# Designing a nanobody against archaeal Rpo5

The target is the archaeal DNA-directed RNA polymerase subunit Rpo5.

Target sequence: MSEEPETVQVFNVLNHELVPVHEVLDEDEAKALMARYGVKEDQLPKIQVADPAARAAGARPGDIIRVVRMSPTAGKAVAYRFVVEY

Starting nanobody, numbered sequentially along the chain: QVQLVESGGGLVQAGGSLRLSCAASGNNFSIISMGWYRQTPGSQRELVATIKDLRTNYAGNTNYVDSVKGRFTISGDNAKNTVYLQMSSLKPEDTAVYYCNLLALIIGEMEEKNYWGQGTQVTVSS

The predicted pose of the binder on its target:
């Protein structure tokens, strides 16, 4: 996976409707998510730590990422992924 | 999959009341919020009221557009996955198609998705 988006202008491109925002949940958010929906880490869909968007978010293996797409026409779409390394 | 069943619309005289219902059915989803939107021809769909988590009703849990505050009340029945909109003191301006909305987390995919009812017509005559 290439480390393409890094900063400034690229960050704005990552926030474009075709490039979802990836946010690492803090410890409290991750616990609350799992408790609310009755899921454990191994039940979450996975994303590789090497994924460019996961890297841009500063994710590490064991983190949970919230993936948010915002569109003026399509609205908000949210998904959750557990970060893994092979 | 998740489906929404709406009921309760119709024709009513100004000053009258109607109660809308919307039940969510399906498997492997958790309700984040439900609500009601309305739309007239040629306009965008407008928020009317939302309720977060059907388990409890308190001030931070509900939201209303200003034009319906004091006249409409949103409530939920968590056991039935059902949201209600009690509409009172109805005005001709409330005439619209009312749509139930569900924001749900789909457990297997861990994705939040919006679902919409087919809409129910509310017509308020003078």
């Amino acid at each position: 996976m290439s480390e393409e988006p890094e900063t400034v202008q690229v960050f704005n491109v990552l926030n474009h409707e075709l490039v979802p925002v990836h946010e690492v949940l803090d410890e409290d958010e991750a616990k609350a998510l799992m408790a609310r929906y009755g899921v454990k880490e191994d039940q979450l869909p996975k994303i590789q730590v090497a994924d460019p968007a996961a890297r841009a978010a500063g994710a590490r293996p064991g983190d949970i990422i919230r993936v948010v797409r915002m569109s003026p026409t399509a609205g908000k779409a949210v998904a959750y992924r557990f970060v893994v390394e092979y | 999959q998740v489906q929404l069943v709406e009921s309760g619309g119709g024709l009513v005289q100004a000053g009258g009341s109607l109660r809308l219902s919307c039940a969510a059915s399906g498997n492997n989803f958790s309700i984040i919020s439900m609500g009601w939107y309305r739309q007239t021809p040629g306009s965008q769909r407008e928020l009317v009221a939302t309720i977060k988590d059907l388990r409890t009703n308190y001030a931070g849990n509900t939201n209303y557009v200003d034009s319906v505050k004091g006249r409409f009340t949103i409530s939920g029945d968590n056991a039935k996955n059902t949201v209600y909109l009690q509409m009172s003191s109805l005005k001709p301006e409330d005439t619209a198609v009312y749509y139930c909305n569900l924001l749900a987390l789909i457990i297997g995919e861990m994705e939040e998705k919006n679902y919409w009812g087919q809409g129910t017509q509310v017509t308020v005559s003078s």

Every structure and binding effect described here is a computational prediction, not a measurement.

## Round 1: S to A at position 30 and E to Q at position 112

Following these two substitutions, the nanobody is predicted to bind more strongly, and it becomes the working design. In CDR1, A30 packs against the target's helix residue Y37, as serine did. In CDR3, Q112 keeps the backbone pairing with the target's strand residue V78, and trades a hydrogen bond to target Y80 for one to the V78 backbone.

Elsewhere, binder E111 gains a salt bridge to target R69, binder N114 hydrogen-bonds to the backbone of target A74, and binder I107 leaves Y37. This round cannot divide the credit between the substitutions.

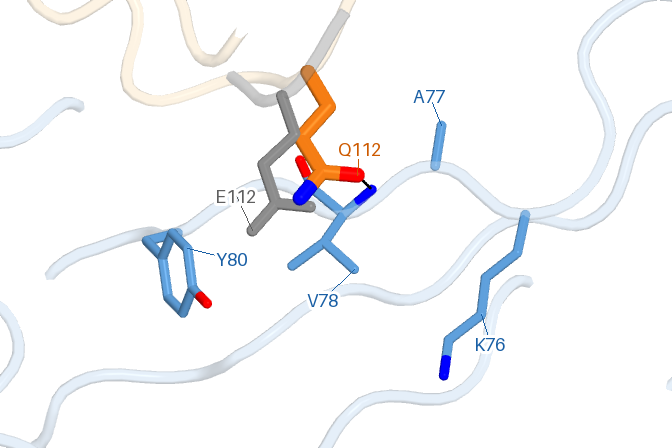
E to Q at position 112, with the old side chain gray, the new one orange, and target K76, A77, V78 and Y80 blue. Throughout, dashed lines are the polar contacts of just the one model drawn; the description keeps to bonds found in a majority of the models.

## Round 2: E to D at position 109

In terms of predicted binding, this CDR3 substitution is a step backward from the working design. Position 109 keeps its backbone-mediated hydrogen bond with target R81, but binder E111 loses its salt bridge to target R69. The shorter side chain may shift the loop enough to disturb its neighbor.

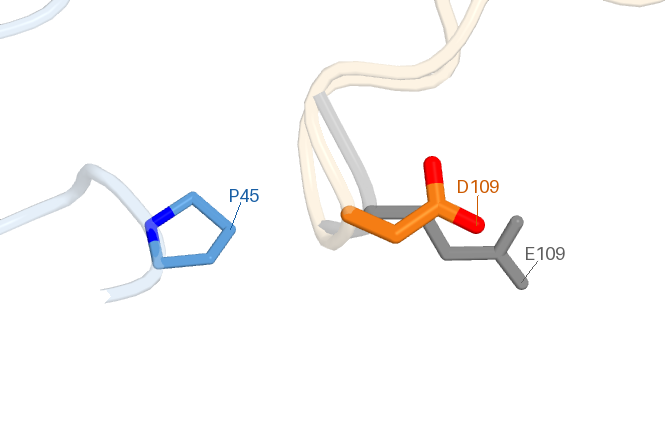
E to D at position 109 near target P45, with the old binder laid onto the new pose.

## Round 3: I to F at position 32

The computed affinity with F32 trails that of the working design by a wide margin. In CDR1, I32 only grazes target Y37, and phenylalanine makes no lasting contact. So small a loss does not explain the drop; the bulky ring may fit poorly here.

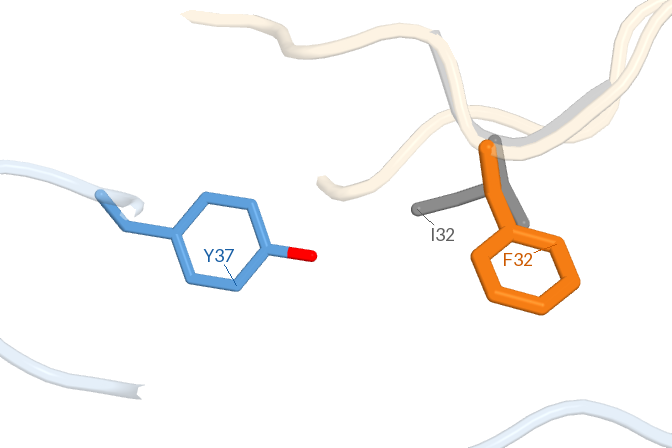
I to F at position 32, beside target Y37.

## Round 4: M to E at position 110

This substitution is predicted to reduce affinity sharply, and the variant cannot be placed reliably on the target. In CDR3, M110 nestles among target L33, V39, L44, P45 and Y80 while pairing its backbone with Y80. A flexible, nonpolar side chain suits that pocket, whereas burying a carboxylate there would probably cost too much lost hydration.

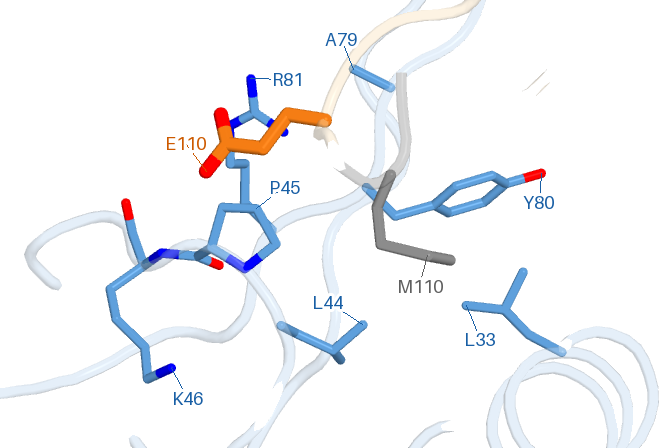
M to E at position 110, laid onto the earlier pose among target L33, L44, P45 and Y80.

## Round 5: G to V at position 108

With valine at this CDR3 position, the nanobody is expected to bind about as strongly as before. Both residues merely brush the target's loop residue P45, so the added nonpolar bulk apparently finds little to pack against. The working design keeps G108.

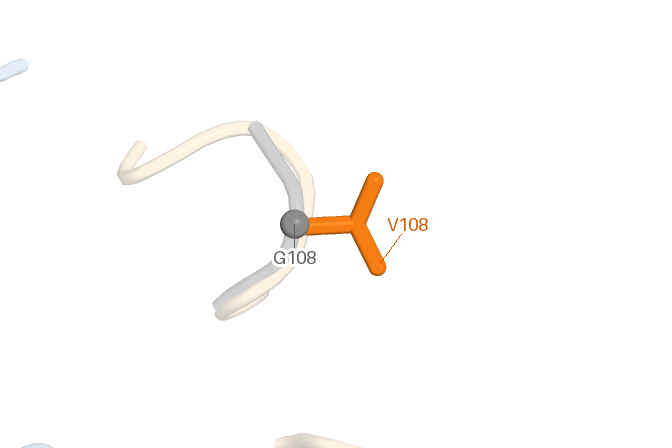
G to V at position 108, with no target residue close enough to be drawn.

## Round 6: D to R at position 53

For predicted binding, this CDR2 substitution is a setback. D53 forms a salt bridge with the target's helix residue R36, which R53 scarcely reaches. Reversing the charge likely turns attraction into repulsion.

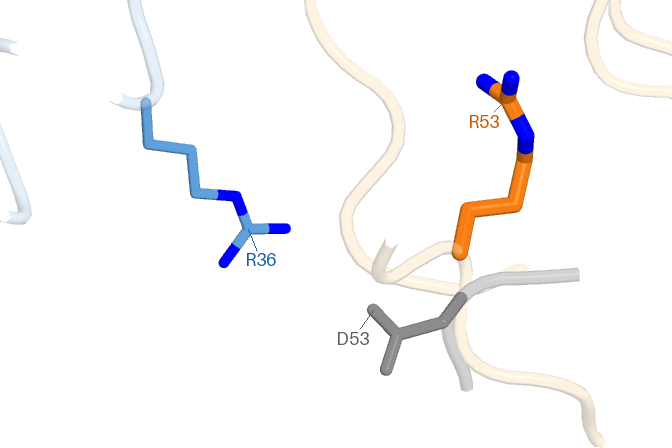
D to R at position 53, beside target R36.

## Round 7: L to E at position 105 and N to V at position 114

The modelled affinity of this pair falls far below that of the working design, and no dependable binding geometry emerges. In CDR3, L105 had packed against target Y37 and Y80, and N114 had hydrogen-bonded to the backbone of target A74. Glutamate brings charge to an aromatic surface, and valine has no polar side-chain group. Either could be responsible, or both.

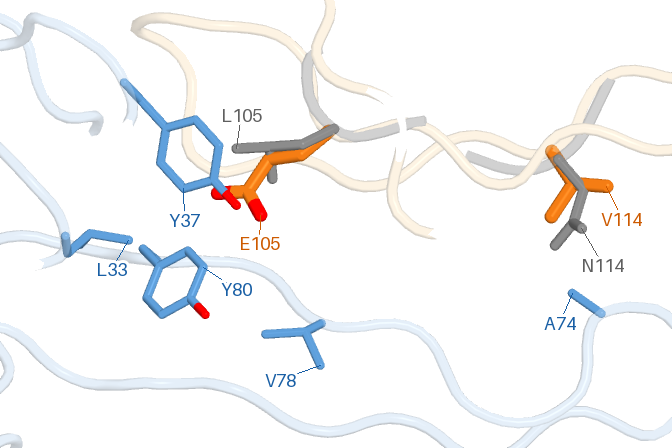
L to E at position 105 and N to V at position 114, laid onto the earlier pose near target Y37, A74 and Y80.

## Round 8: L to Y at position 103

The prediction marks this CDR3 substitution as strongly affinity-reducing. L103 has no persistent target contact, and tyrosine only skims target K76 and V78. Meanwhile, binder E111 loses target R69 and binder N114 loses target A74. Leucine may support the loop's shape in a way the larger ring cannot.

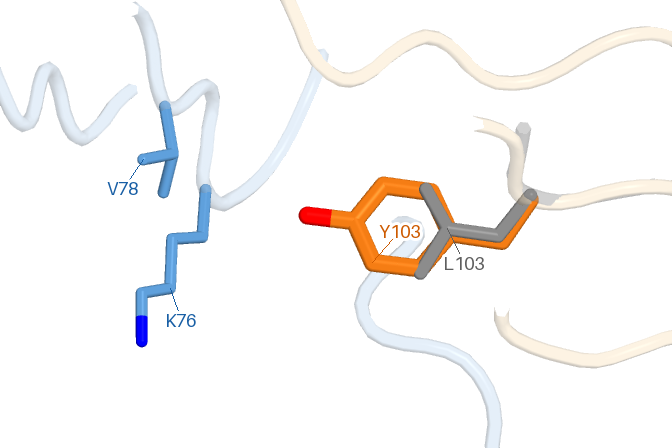
L to Y at position 103 near target K76 and V78, with the old binder laid onto the new pose.

## Round 9: E to I at position 111

After this CDR3 substitution, predicted binding is much weaker and the nanobody's placement is uncertain. E111 packs on target A79 and forms salt bridges with the strand residues R69 and R81. Isoleucine could still pack but cannot pair with arginine, which suggests that the charge matters.

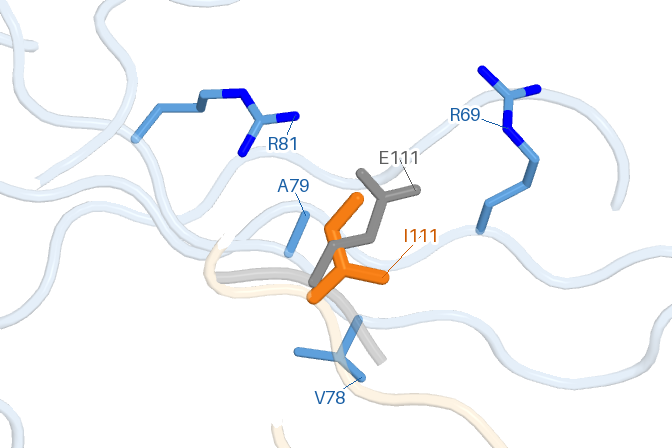
E to I at position 111, with target R69, V78, A79 and R81.

## Round 10: Q to M at position 112

In computed binding, methionine here loses ground to the working design. It preserves the packing and backbone pairing with target V78, but lacks glutamine's additional hydrogen bond to that backbone. Binder N114 also loses target A74, although binder I107 regains target Y37. Similar length without the amide seems insufficient.

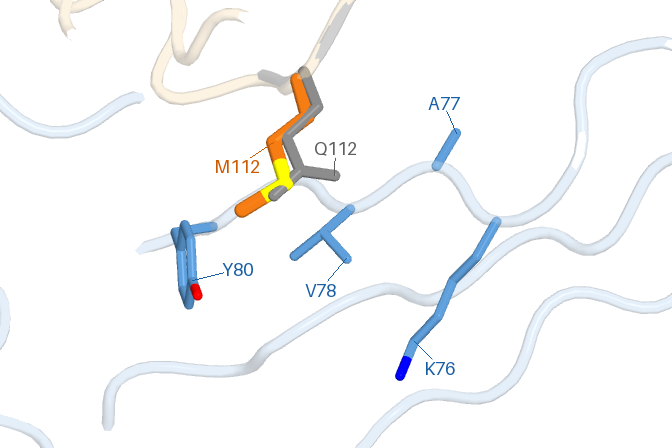
Q to M at position 112, with target K76, A77, V78 and Y80.

## Round 11: L to Q at position 103

The affinity predicted with Q103 is below that of the working design. Neither residue holds a contact with the target, yet binder N114 loses its hydrogen bond to target A74. The effect is presumably indirect, with a polar side chain supporting CDR3 less well than leucine.

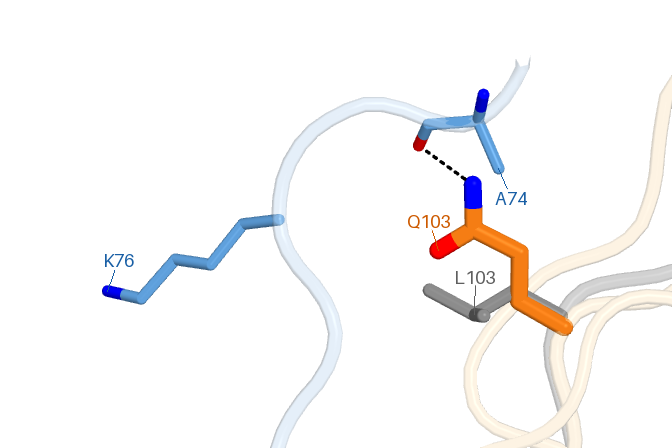
L to Q at position 103, near target A74 and K76.

## Round 12: L to N at position 103

This substitution is predicted to be affinity-reducing. Asparagine likewise stays clear of the target, and binder I107 even regains its packing on target Y37, so the contacts do not account for the loss. Together, the variants at 103 suggest a need for a nonpolar side chain of moderate size.

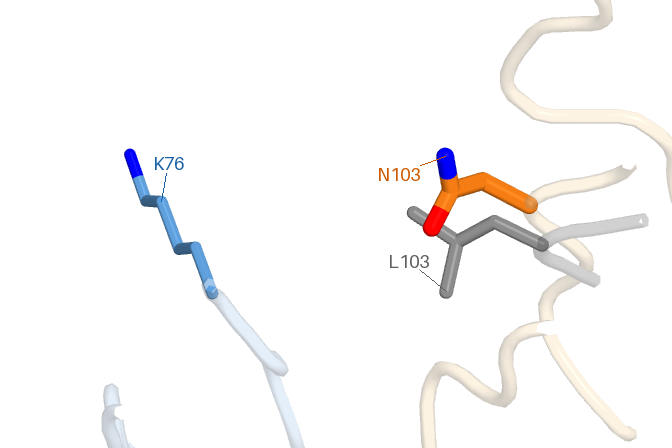
L to N at position 103, near target K76.

## Round 13: Q to D at position 112

Following this substitution, the nanobody is expected to bind far more weakly, with no trustworthy pose. Glutamine had packed on target V78 and hydrogen-bonded to its backbone. Aspartate is shorter and charged, and cannot donate a side-chain hydrogen bond, so it probably suits this strand edge poorly.

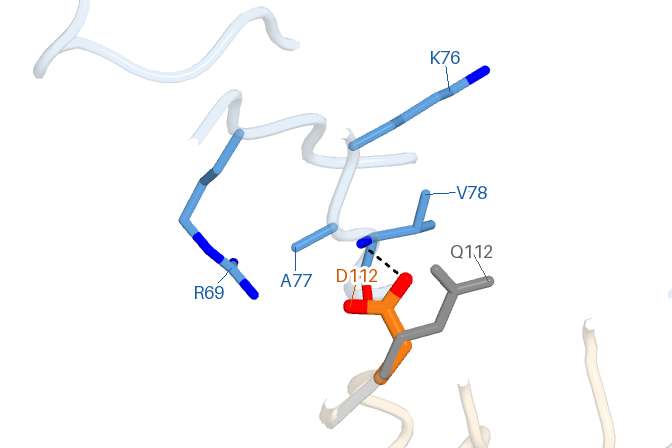
Q to D at position 112, with target R69, K76, A77 and V78.

## Round 14: A to G at position 30

In terms of modelled binding, glycine is a step down. A30 packs on target Y37, while G30 makes only glancing contact. Binder I107 gains Y37, but binder E111 and N114 lose their links to target R69 and A74. Removing the methyl group may both reduce packing and loosen CDR1.

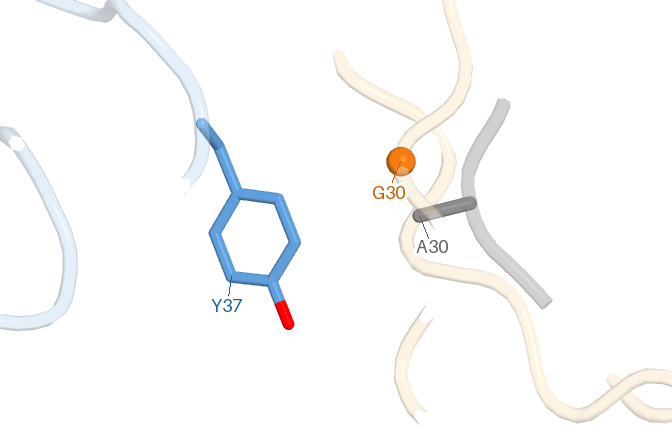
A to G at position 30, beside target Y37.

## Round 15: Q to V at position 112

The predicted affinity with V112 lies far behind that of the working design, and the complex has no reliable arrangement. Valine often favors strands, but it has neither the reach nor the amide that glutamine brings to target V78. Lacking both may explain why it fares worse than methionine.

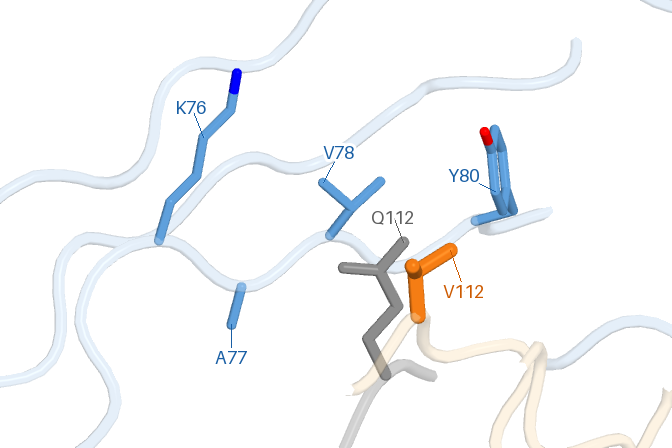
Q to V at position 112, with target K76, A77, V78 and Y80.

## Round 16: N to Y at position 114

The prediction classes this substitution as affinity-enhancing, and Y114 joins the working design. Asparagine offered a hydrogen bond to the backbone of target A74. Tyrosine packs along target A74, G75 and K76, where a loop runs into a strand, and hydrogen-bonds to the K76 backbone. The ring plausibly helps by covering more surface while retaining a polar link.

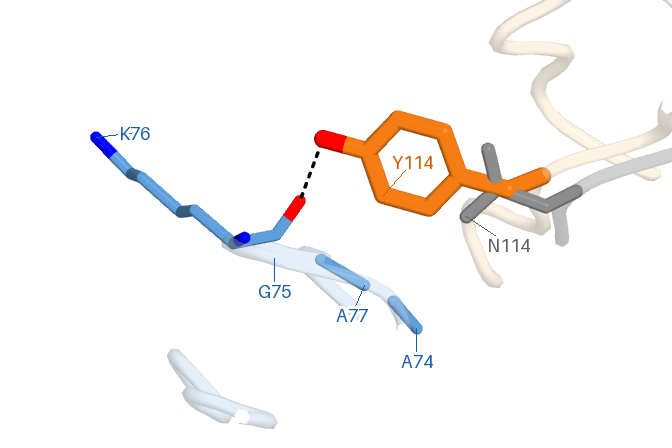
N to Y at position 114, with target A74, G75, K76 and A77.

## Round 17: L to Y at position 105

With this substitution, computed binding is much weaker and no convincing pose is found. L105 packs against target Y37 and Y80, and a larger, rigid ring may not fit that space. This variant shows that changing 105 alone can be costly, though it does not settle the cause in round 7.

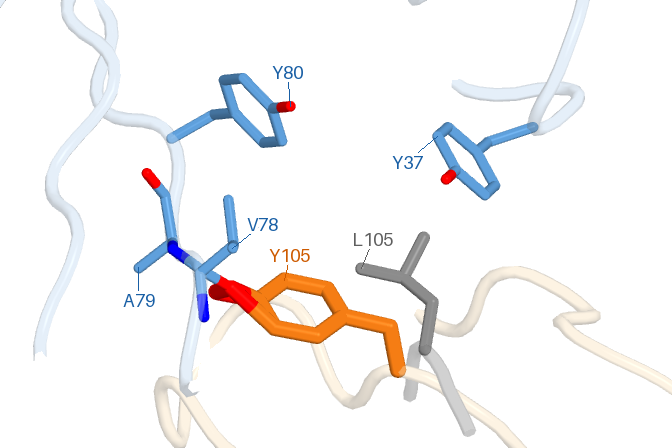
L to Y at position 105, with target Y37, V78, A79 and Y80.

## Round 18: I to D at position 32

In terms of predicted binding, this substitution improves on the working design and is carried forward. I32 makes only marginal contact with target R36 and Y37. D32 forms a salt bridge with R36, and both packs against and hydrogen-bonds to Y37. Binder I107 returns to Y37, while binder M110 leaves target L33. A small acidic group seems to complement this helix surface in a way isoleucine and phenylalanine cannot.

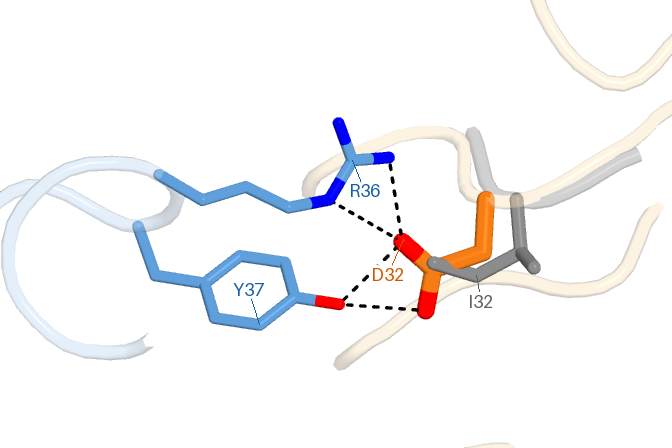
I to D at position 32, with target R36 and Y37.

## Round 19: Q to E at position 112

The affinity expected from this reversion falls well short of the working design's. Glutamate keeps the packing and backbone pairing with target V78, hydrogen-bonds to target Y37 and Y80, and packs on Y80. However, it gives up the additional V78 hydrogen bond and the packing on target A77. Binder I107 loses Y37, and binder Y114 loses its packing on target A74 and its bond to K76.

Glutamate appears to favor different partners at the expense of neighboring contacts. This suggests that Q112 contributed in round 1, although the surrounding design has since changed.

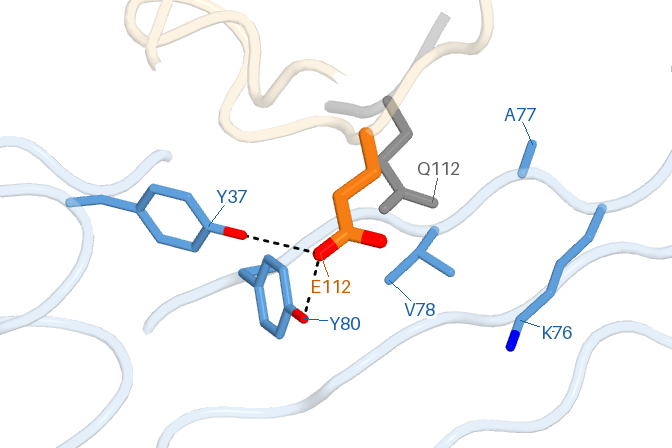
Q to E at position 112, with target Y37, K76, A77, V78 and Y80.

## The resulting design

The best design overall comes from round 18 and differs from the start by A30, D32, Q112 and Y114. It is predicted to bind far more strongly than the starting nanobody, with a confidently modelled interface.

Final sequence: QVQLVESGGGLVQAGGSLRLSCAASGNNFAIDSMGWYRQTPGSQRELVATIKDLRTNYAGNTNYVDSVKGRFTISGDNAKNTVYLQMSSLKPEDTAVYYCNLLALIIGEMEQKYYWGQGTQVTVSS

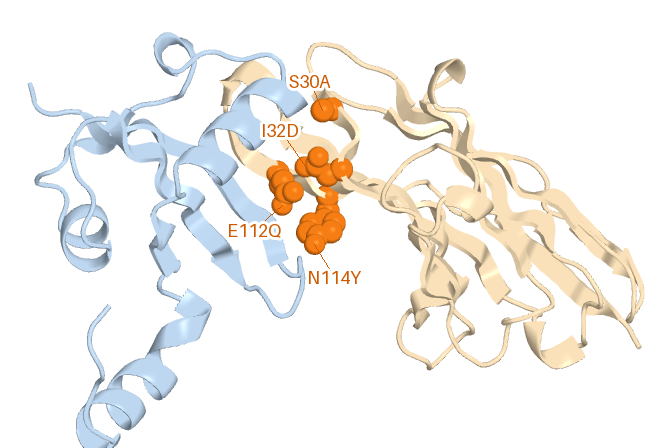
The whole final complex, with the target pale blue, the binder pale orange, and side chains that differ from the start as orange spheres.

## What this target wants from a binder

The predictions favor a CDR3 that pairs its backbone with the target's strand at V78 and Y80. Along it, binder 110 wants a nonpolar side chain such as methionine for the pocket around target V39, L44, P45 and Y80. Binder 111 wants an acid facing target R81, and 112 a long, neutral amide that reaches the V78 backbone. Tyrosine at 114 extends the interface over target A74 to K76.

At the target's helix, the predictions favor aspartate at binder 32 for R36 and Y37, with A30, L105 and I107 packing on Y37. They also favor keeping L103, E109 and D53, although neither L103 nor D53 holds a steady target contact in the final model.

The changes to avoid, by these predictions, are aromatic rings at binder 32, 103 or 105, amides at 103, glycine at 30, positive charge at 53, an acid at 110, loss of the acid at 111, and acidic or nonpolar replacements at 112.